The target is a cupin type-2 domain-containing protein from Sulfurimonadaceae, and the sequence shown may be one domain of it.

Target sequence: MAQATYGATVQIQSLMETPTSKEIRIVMDTGQSMKEHTAPQAITIMVLQGEVRISSDEGEVMLEAGDMVYFAAKVPHALEALSPSVVRLSLAKSDSVSRVLGVLK

Starting design, an antibody Fv numbered sequentially along each chain: VH: QVQLVESGAEVKKPGSSVKVSCKASGGTLRRLSISWVRQAPGQGPEWMGGIVPTFGLLKYAPKFQGRVTITADDFAGTVYMELSSLRSEDTAMYYCAKQPLKGRDGYIDVWGKGTTVTVSS VL: QSVLTQPPSVSAAPGQKVTISCSGSSSNIGGNDVSWYQQLPGTAPKLLIYDDNKRPSGIPDRFSGSKSGTSATLGITGLQTGDEADYYCGTHDSSNARVLVFGGGTKLTVL

Folding the sequences together gives this model.
Amino acid sequence: MAQATYGATVQIQSLMETPTSKEIRIVMDTGQSMKEHTAPQAITIMVLQGEVRISSDEGEVMLEAGDMVYFAAKVPHALEALSPSVVRLSLAKSDSVSRVLGVLK
Amino acid sequence: QVQLVESGAEVKKPGSSVKVSCKASGGTLRRLSISWVRQAPGQGPEWMGGIVPTFGLLKYAPKFQGRVTITADDFAGTVYMELSSLRSEDTAMYYCAKQPLKGRDGYIDVWGKGTTVTVSS
Amino acid sequence: QSVLTQPPSVSAAPGQKVTISCSGSSSNIGGNDVSWYQQLPGTAPKLLIYDDNKRPSGIPDRFSGSKSGTSATLGITGLQTGDEADYYCGTHDSSNARVLVFGGGTKLTVL
Repeated sequence: MAQATYGATVQIQSLMETPTSKEIRIVMDTGQSMKEHTAPQAITIMVLQGEVRISSDEGEVMLEAGDMVYFAAKVPHALEALSPSVVRLSLAKSDSVSRVLGVLK
Repeated sequence: QVQLVESGAEVKKPGSSVKVSCKASGGTLRRLSISWVRQAPGQGPEWMGGIVPTFGLLKYAPKFQGRVTITADDFAGTVYMELSSLRSEDTAMYYCAKQPLKGRDGYIDVWGKGTTVTVSS
Repeated sequence: QSVLTQPPSVSAAPGQKVTISCSGSSSNIGGNDVSWYQQLPGTAPKLLIYDDNKRPSGIPDRFSGSKSGTSATLGITGLQTGDEADYYCGTHDSSNARVLVFGGGTKLTVL
């Protein structure tokens, strides 16, 4: 990822849409977060660079580059970057990028 | 308090596979970080891999990648470790173990009692 | 062969003090927290020290841990015959997928 650009706020970039999924890059500088929320369909979250705390109502885990987690539909979750981070989010085709942007308010 | 109990001892032939189970009690399996560690006679422990069922997070030590499979059955409260293509060098005590569900630097805070896997012709 | 190096054995009389060393590198001990485990004969290992120098509940303060650079040390004072065991250091290895690695062990004999 030659062009991770960190800003004052979390950056959401739509990467591609496949027949089954929507692929999104999330760029987070140290201390930036996505507050607790749910998705209407299952999602996967992969850390491409950096360190990210992932939490839910069932616990939390620290992820580093190469780590991936899964959340079933409607399971509350939150993210916090502990270092400059690049995250890939995979959504179901019926989900929307605008919902993800809405988490940022 | 979490308690971990491995399945019974096994004797296996070279080239076969073994699947060891670990029943977790005193806690909810989904919220645990469970690892497998083995210890050959006269040697130190060797971490093989781990799973955090809540997040679908799965890691394997590179030495065992391709031979080890770790799975969990949340309903049964059980984690499984399968080691394939067994060799005599795989003869060891196998432990399931709990690590804290946080932080970058983990340690093992609960060990199972262990179960012996013997590989002999 | 272990990434973390421990002396194969140490011994001392009851009531005395002993130290057990654990040598590693910048990718393991130098950058990650160290834990220590006691394995009594015929039993599973038990956590003795975590986060370099902290004791879990139930571990007496005569057990202590320290770290300097790429080396860690377990100290045991007031030795008792029940302390005869194998002792292992452990830490993560940042150069190898952050796997948890252990020393080869040190057998403590109490005379």

The structures and outcomes below are all computed from a model's view of the interface, and no experiment has confirmed any of them.

## Trial 1: VL R98S

The first mutation, VL R98S in CDR-L3, swapped a long, positively charged side chain for a small polar one. It came out level with the starting design in the prediction, so the starting design remained the best design so far. The model settled on no reliable placement for either residue, so the contacts don't explain the result. The tie does suggest that the arginine's charge was not essential here.

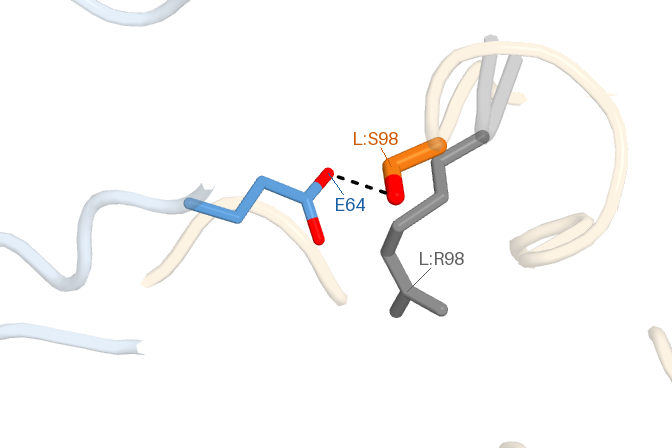
Close-up of VL R98S, with the old side chain in gray, the new one in orange and target residue E64 in blue. The close-ups each come from a single predicted structure, whose polar contacts are dashed; the text counts only contacts that most of the models share.

## Trial 2: VH T54D

VH T54D, in CDR-H2, replaced a neutral, polar threonine with a negatively charged aspartate. The mutant came out behind the starting design in the prediction and was set aside. Neither version of residue 54 had a trustworthy position against the target, so no contact accounts for the loss. What is certain is the chemical change: a negative charge where there had been none.

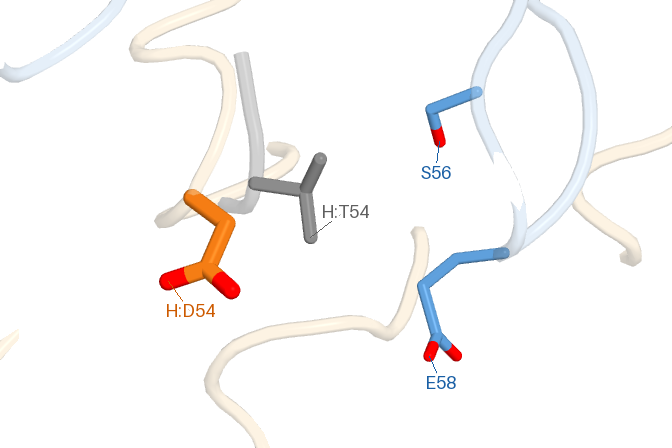
Close-up of VH T54D, with target residues S56 and E58.

## Trial 3: VH K59Y and VH L101T

Two VH mutations were made together: K59Y in CDR-H2, trading a positive charge for an aromatic ring, and L101T in CDR-H3, trading a greasy side chain for a smaller, more polar one. The pair came out behind in the prediction, and the starting design stayed in place. With no dependable pose for either residue, before or after, the loss can't be assigned to one mutation or the other.

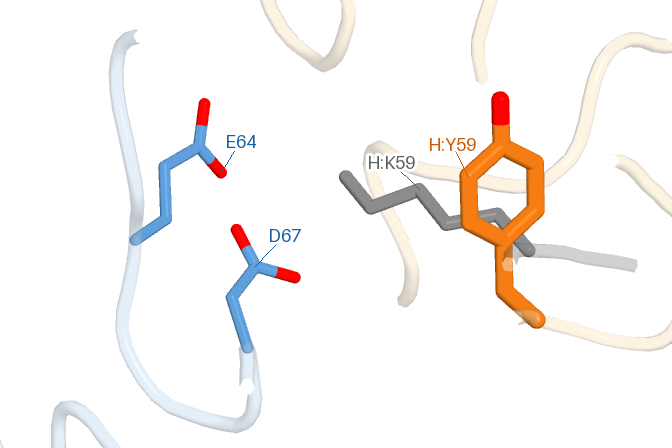
Close-up of VH K59Y, with target residues E64 and D67.

## Trial 4: VH R31K

In CDR-H1, VH R31K exchanged one positively charged side chain for another. The prediction put it level with the best design so far, which was still the starting design and was kept. The model gave no firm contacts for either residue. Since charge was the main feature preserved, the tie may mean that charge matters more here than the exact side chain.

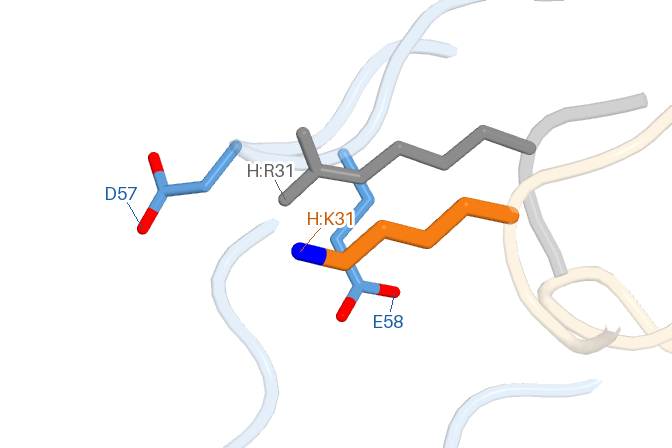
Close-up of VH R31K, with target residues D57 and E58.

## Trial 5: VH R31Y and VH R104Y

This trial paired VH R31Y in CDR-H1 with VH R104Y in CDR-H3, so two arginines became tyrosines. Together they came out behind in the prediction, and neither was carried forward. The placement of both residues was again unreliable. Losing two positive charges is a plausible reason, given that lysine was tolerated at position 31, but the trial can't separate the two positions.

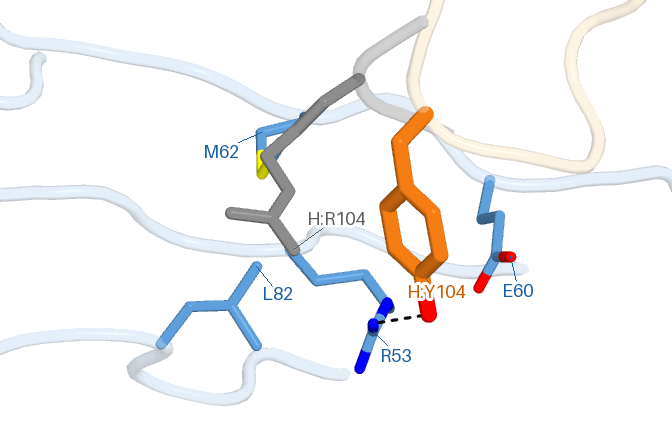
Close-up of VH R104Y, with the old binder laid onto the new pose and target residues R53, E60, M62 and L82.

## Trial 6: VH L57A and VH L101F

VH L57A cut a CDR-H2 side chain down to a single methyl group, while VH L101F put a bulkier aromatic ring in CDR-H3. The double mutant came out behind in the prediction, leaving the starting design as the best design so far. No contacts could be read with confidence for either position. The cause might be lost greasy surface at 57, a poor fit at 101, or both.

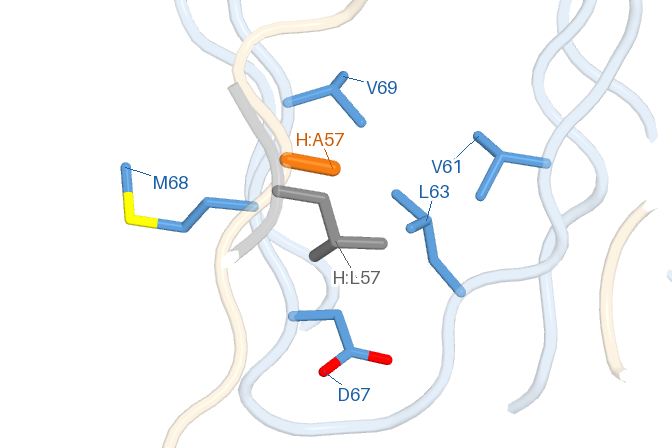
Close-up of VH L57A, with target residues V61, L63, D67, M68 and V69.

## Trial 7: VH L101P

Here L101 was changed alone: VH L101P put a proline into CDR-H3. It came out behind the starting design in the prediction and was dropped. Neither residue was placed firmly enough to name a contact. Proline restricts the backbone, so a disturbed loop is one possible explanation, though the contacts neither support nor exclude it.

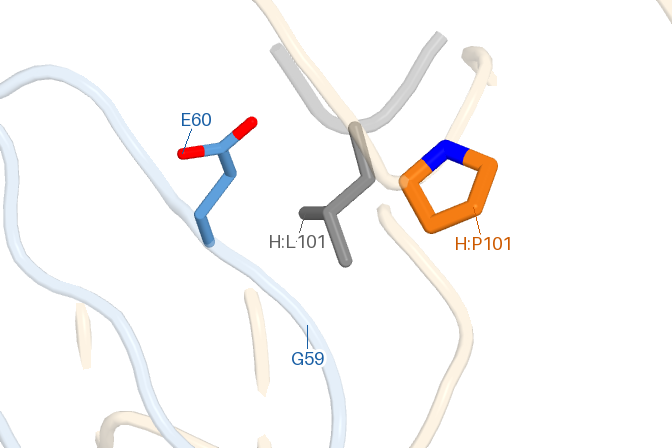
Close-up of VH L101P, with target residues G59 and E60.

## Trial 8: VH R30S and VH K102E

VH R30S removed a positive charge from CDR-H1, and VH K102E reversed one in CDR-H3. The combination came out behind in the prediction, so the starting design was retained. The model offered no clear contacts for either residue. Both mutations made the binder less positive, which may have hurt against a target rich in acidic residues, but their separate effects are unknown.

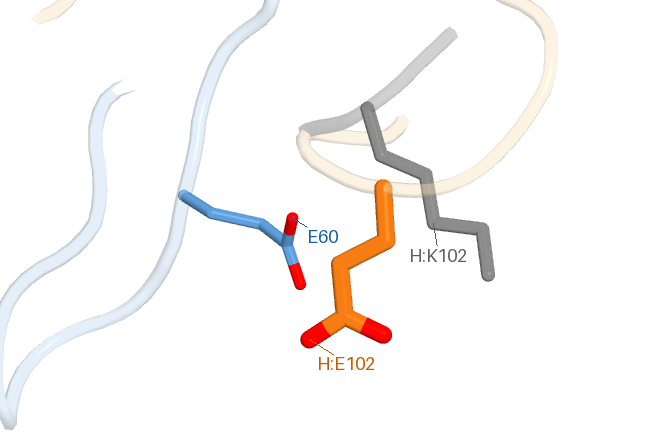
Close-up of VH K102E, with target residue E60.

## Trial 9: VL A97I

VL A97I enlarged a small, greasy side chain in CDR-L3. This mutant came out ahead of the starting design in the prediction and became the best design so far. A97 had no reliable placement; I97 had one, but made only marginal contact with the target's E64. That faint touch hardly explains the gain. Extra greasy bulk may have helped the loop settle, which remains a guess.

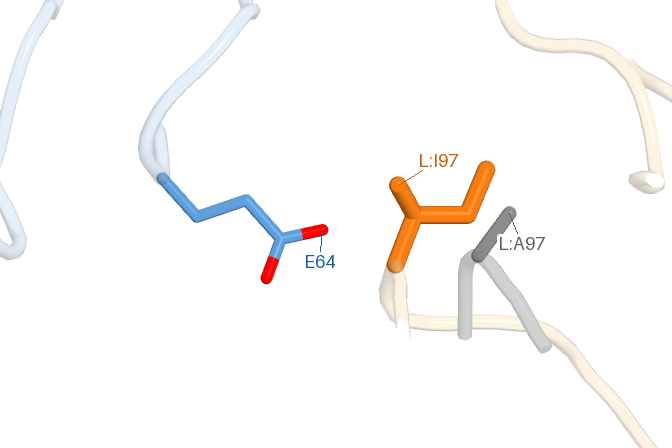
Close-up of VL A97I, with target residue E64.

## Trial 10: VH L101I and VL R98Y

Built on the A97I design, this trial joined VH L101I in CDR-H3, a change of shape between two greasy side chains, with VL R98Y in CDR-L3, a charged residue made aromatic. The pair came out behind in the prediction, and the A97I design was kept. Before the change, L101 lightly contacted the target's E58 and E60, and R98 hydrogen-bonded to E64 through its own backbone. Afterwards neither position had a dependable pose. Which mutation was responsible can't be told.

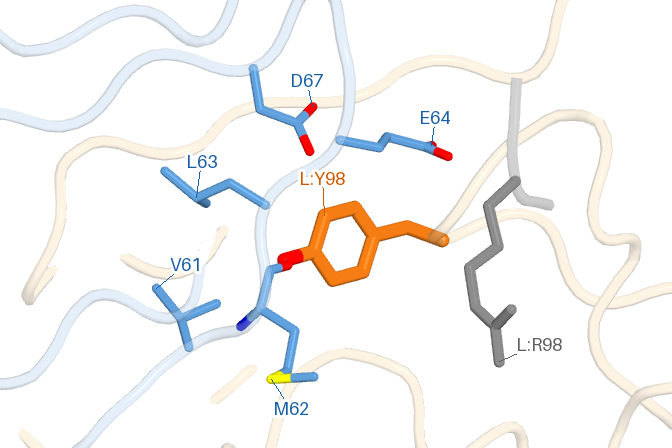
Close-up of VL R98Y, with the variant laid onto the earlier design's pose and target residues V61, M62, L63, E64 and D67.

## Trial 11: VH G56I

VH G56I gave a CDR-H2 position with no side chain a large, greasy one. It came out far ahead in the prediction and became the best design so far. G56 had only grazed the target's M68, whereas I56 packed against Y70, and this new greasy contact probably contributed.

Neighbors shifted too. VH R31 gained a hydrogen bond to the backbone of D57 and packed against E58. VH T54 exchanged its hydrogen bond to E58 for packing against the same residue, and VH F55 no longer packed against E60.

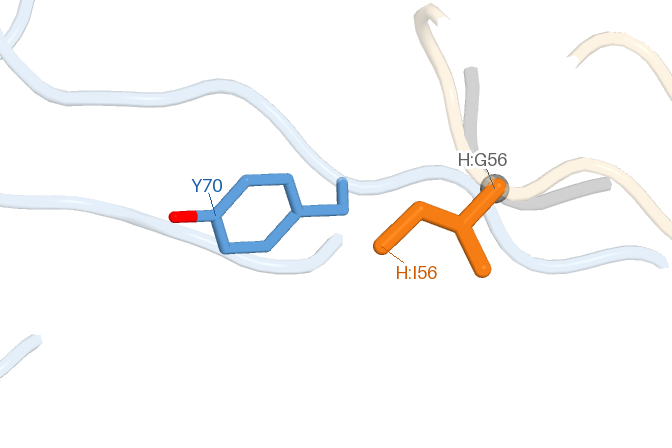
Close-up of VH G56I, with target residue Y70.

## Trial 12: VH K59P

VH K59P replaced a charged CDR-H2 lysine with a rigid, uncharged proline. It came out far behind in the prediction, and the G56I design was kept. K59 had formed salt bridges with two acidic target residues, E64 and D67; P59 had no reliable placement. Proline can't form a salt bridge, so the lost charge pairing is a likely reason. The K59Y pair in trial 3 also removed this charge and also fell behind.

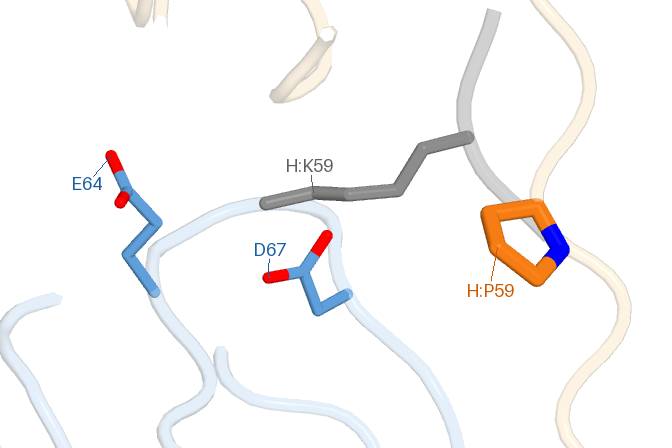
Close-up of VH K59P, with target residues E64 and D67.

## Trial 13: VH R104H

In CDR-H3, VH R104H traded a long, positively charged side chain for a shorter one that is often neutral. The mutant came out behind in the prediction and was not carried forward. R104 had made a salt bridge with the target's E51 and packed against M62, while H104 held no lasting contact. Losing that charged reach probably mattered, in keeping with the R104Y pair in trial 5.

Elsewhere, VH R31 lost a salt bridge with E58, and T54 and F55 stopped packing against that residue, although T54 gained a hydrogen bond to it.

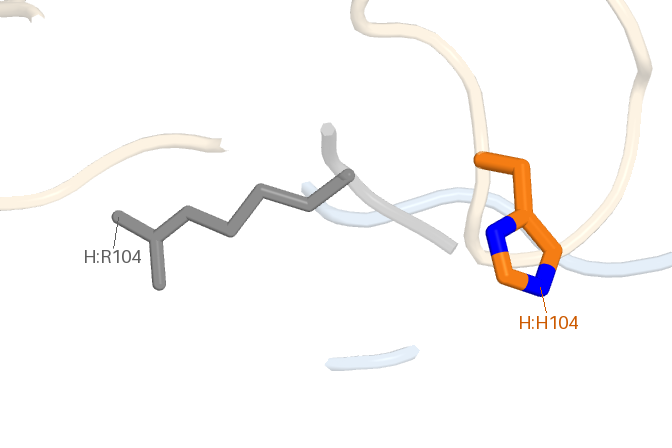
Close-up of VH R104H, with the old binder laid onto the new pose and no target residue close enough to be drawn.

## Trial 14: VH F55I and VH L57F

Two greasy CDR-H2 residues changed together: VH F55I replaced an aromatic ring with a branched aliphatic chain, and VH L57F did roughly the reverse. The pair came out ahead in the prediction and became the best design so far. I55 kept the packing against V61, V69 and F71 and the backbone-to-backbone hydrogen bond with Y70, giving up only the contact with E58. F57 packed against the same residues as L57: V61, L63, D67 and V69. With the contacts so similar, they don't show where the gain came from, and neither mutation can claim it alone.

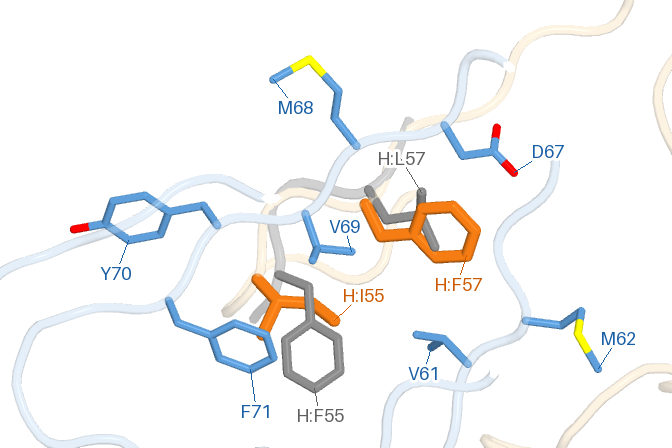
Close-up of VH F55I and VH L57F, with target residues V61, M62, D67, M68, V69, Y70 and F71.

## Trial 15: VH T54V and VL R98H

VH T54V removed a hydroxyl group from CDR-H2, and VL R98H put a ring in CDR-L3. Together they came out far behind in the prediction, so the design from trial 14 was kept. T54 had hydrogen-bonded to E58 and packed against it; V54 only brushed Y70. R98 lost its backbone hydrogen bond to E64, but H98 packed against E64 and D67 and hydrogen-bonded to D67, while VL I97 began packing against M62. These new VL contacts did not make up the difference. Valine's side chain can't hydrogen-bond, a likely part of the loss, though the trial doesn't isolate it.

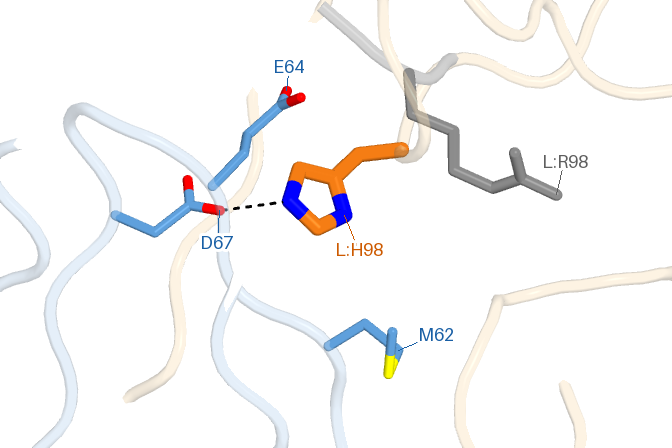
Close-up of VL R98H, with the old binder laid onto the new pose and target residues M62, E64 and D67.

## The best design overall

The design from trial 14 finished as the best overall, far ahead of the starting design in the prediction. It carries VL A97I and VH G56I, F55I and L57F.

Final design: VH: QVQLVESGAEVKKPGSSVKVSCKASGGTLRRLSISWVRQAPGQGPEWMGGIVPTIIFLKYAPKFQGRVTITADDFAGTVYMELSSLRSEDTAMYYCAKQPLKGRDGYIDVWGKGTTVTVSS VL: QSVLTQPPSVSAAPGQKVTISCSGSSSNIGGNDVSWYQQLPGTAPKLLIYDDNKRPSGIPDRFSGSKSGTSATLGITGLQTGDEADYYCGTHDSSNIRVLVFGGGTKLTVL

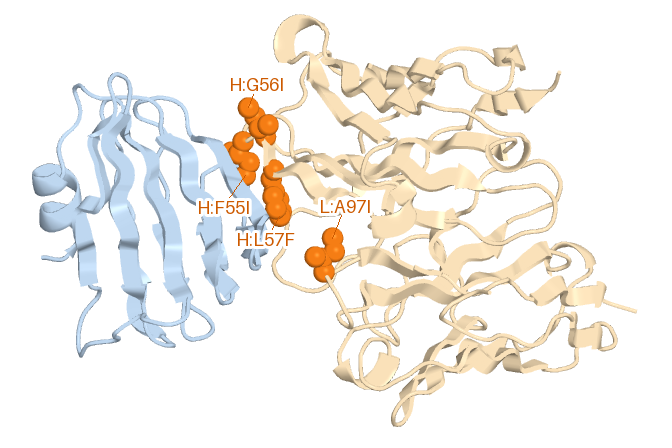
The whole final complex, with the target in pale blue, the binder in pale orange and the side chains that differ from the start as orange spheres.

## What this target wants from a binder

The predictions favor a binder that pairs greasy side chains with positive charges. The target offers a greasy strand surface, including V61, L63, V69, Y70 and F71, bordered by acidic residues.

CDR-H2 carries much of the modelled interface. Positions 55, 56 and 57 favor large, greasy side chains: isoleucine at 56 has the clearest support, while isoleucine at 55 and phenylalanine at 57 were tested only together. Position 59 favors lysine, which faces E64 and D67. Position 54 favors threonine, small and able to hydrogen-bond to E58. Aspartate fell behind there, perhaps repelled by that acidic neighbor, and valine fell far behind alongside a VL change.

Arginine at VH 104 pairs with E51, and both replacements tried came out behind, one of them in a pair. At VH 31, a positive charge near D57 and E58 seems to be what counts, since lysine matched arginine in the starting design. VH L101 is best left alone: proline lost by itself, and threonine, phenylalanine and isoleucine lost in pairs.

In VL, isoleucine at 97 is favored over alanine for reasons the contacts leave unclear. R98 contributes through its backbone, and serine did equally well in the starting design, so its side chain looks less critical.

The predictions advise against removing the positive charges that face acidic residues, adding negative charge at VH 54, or placing proline at VH 59 or 101.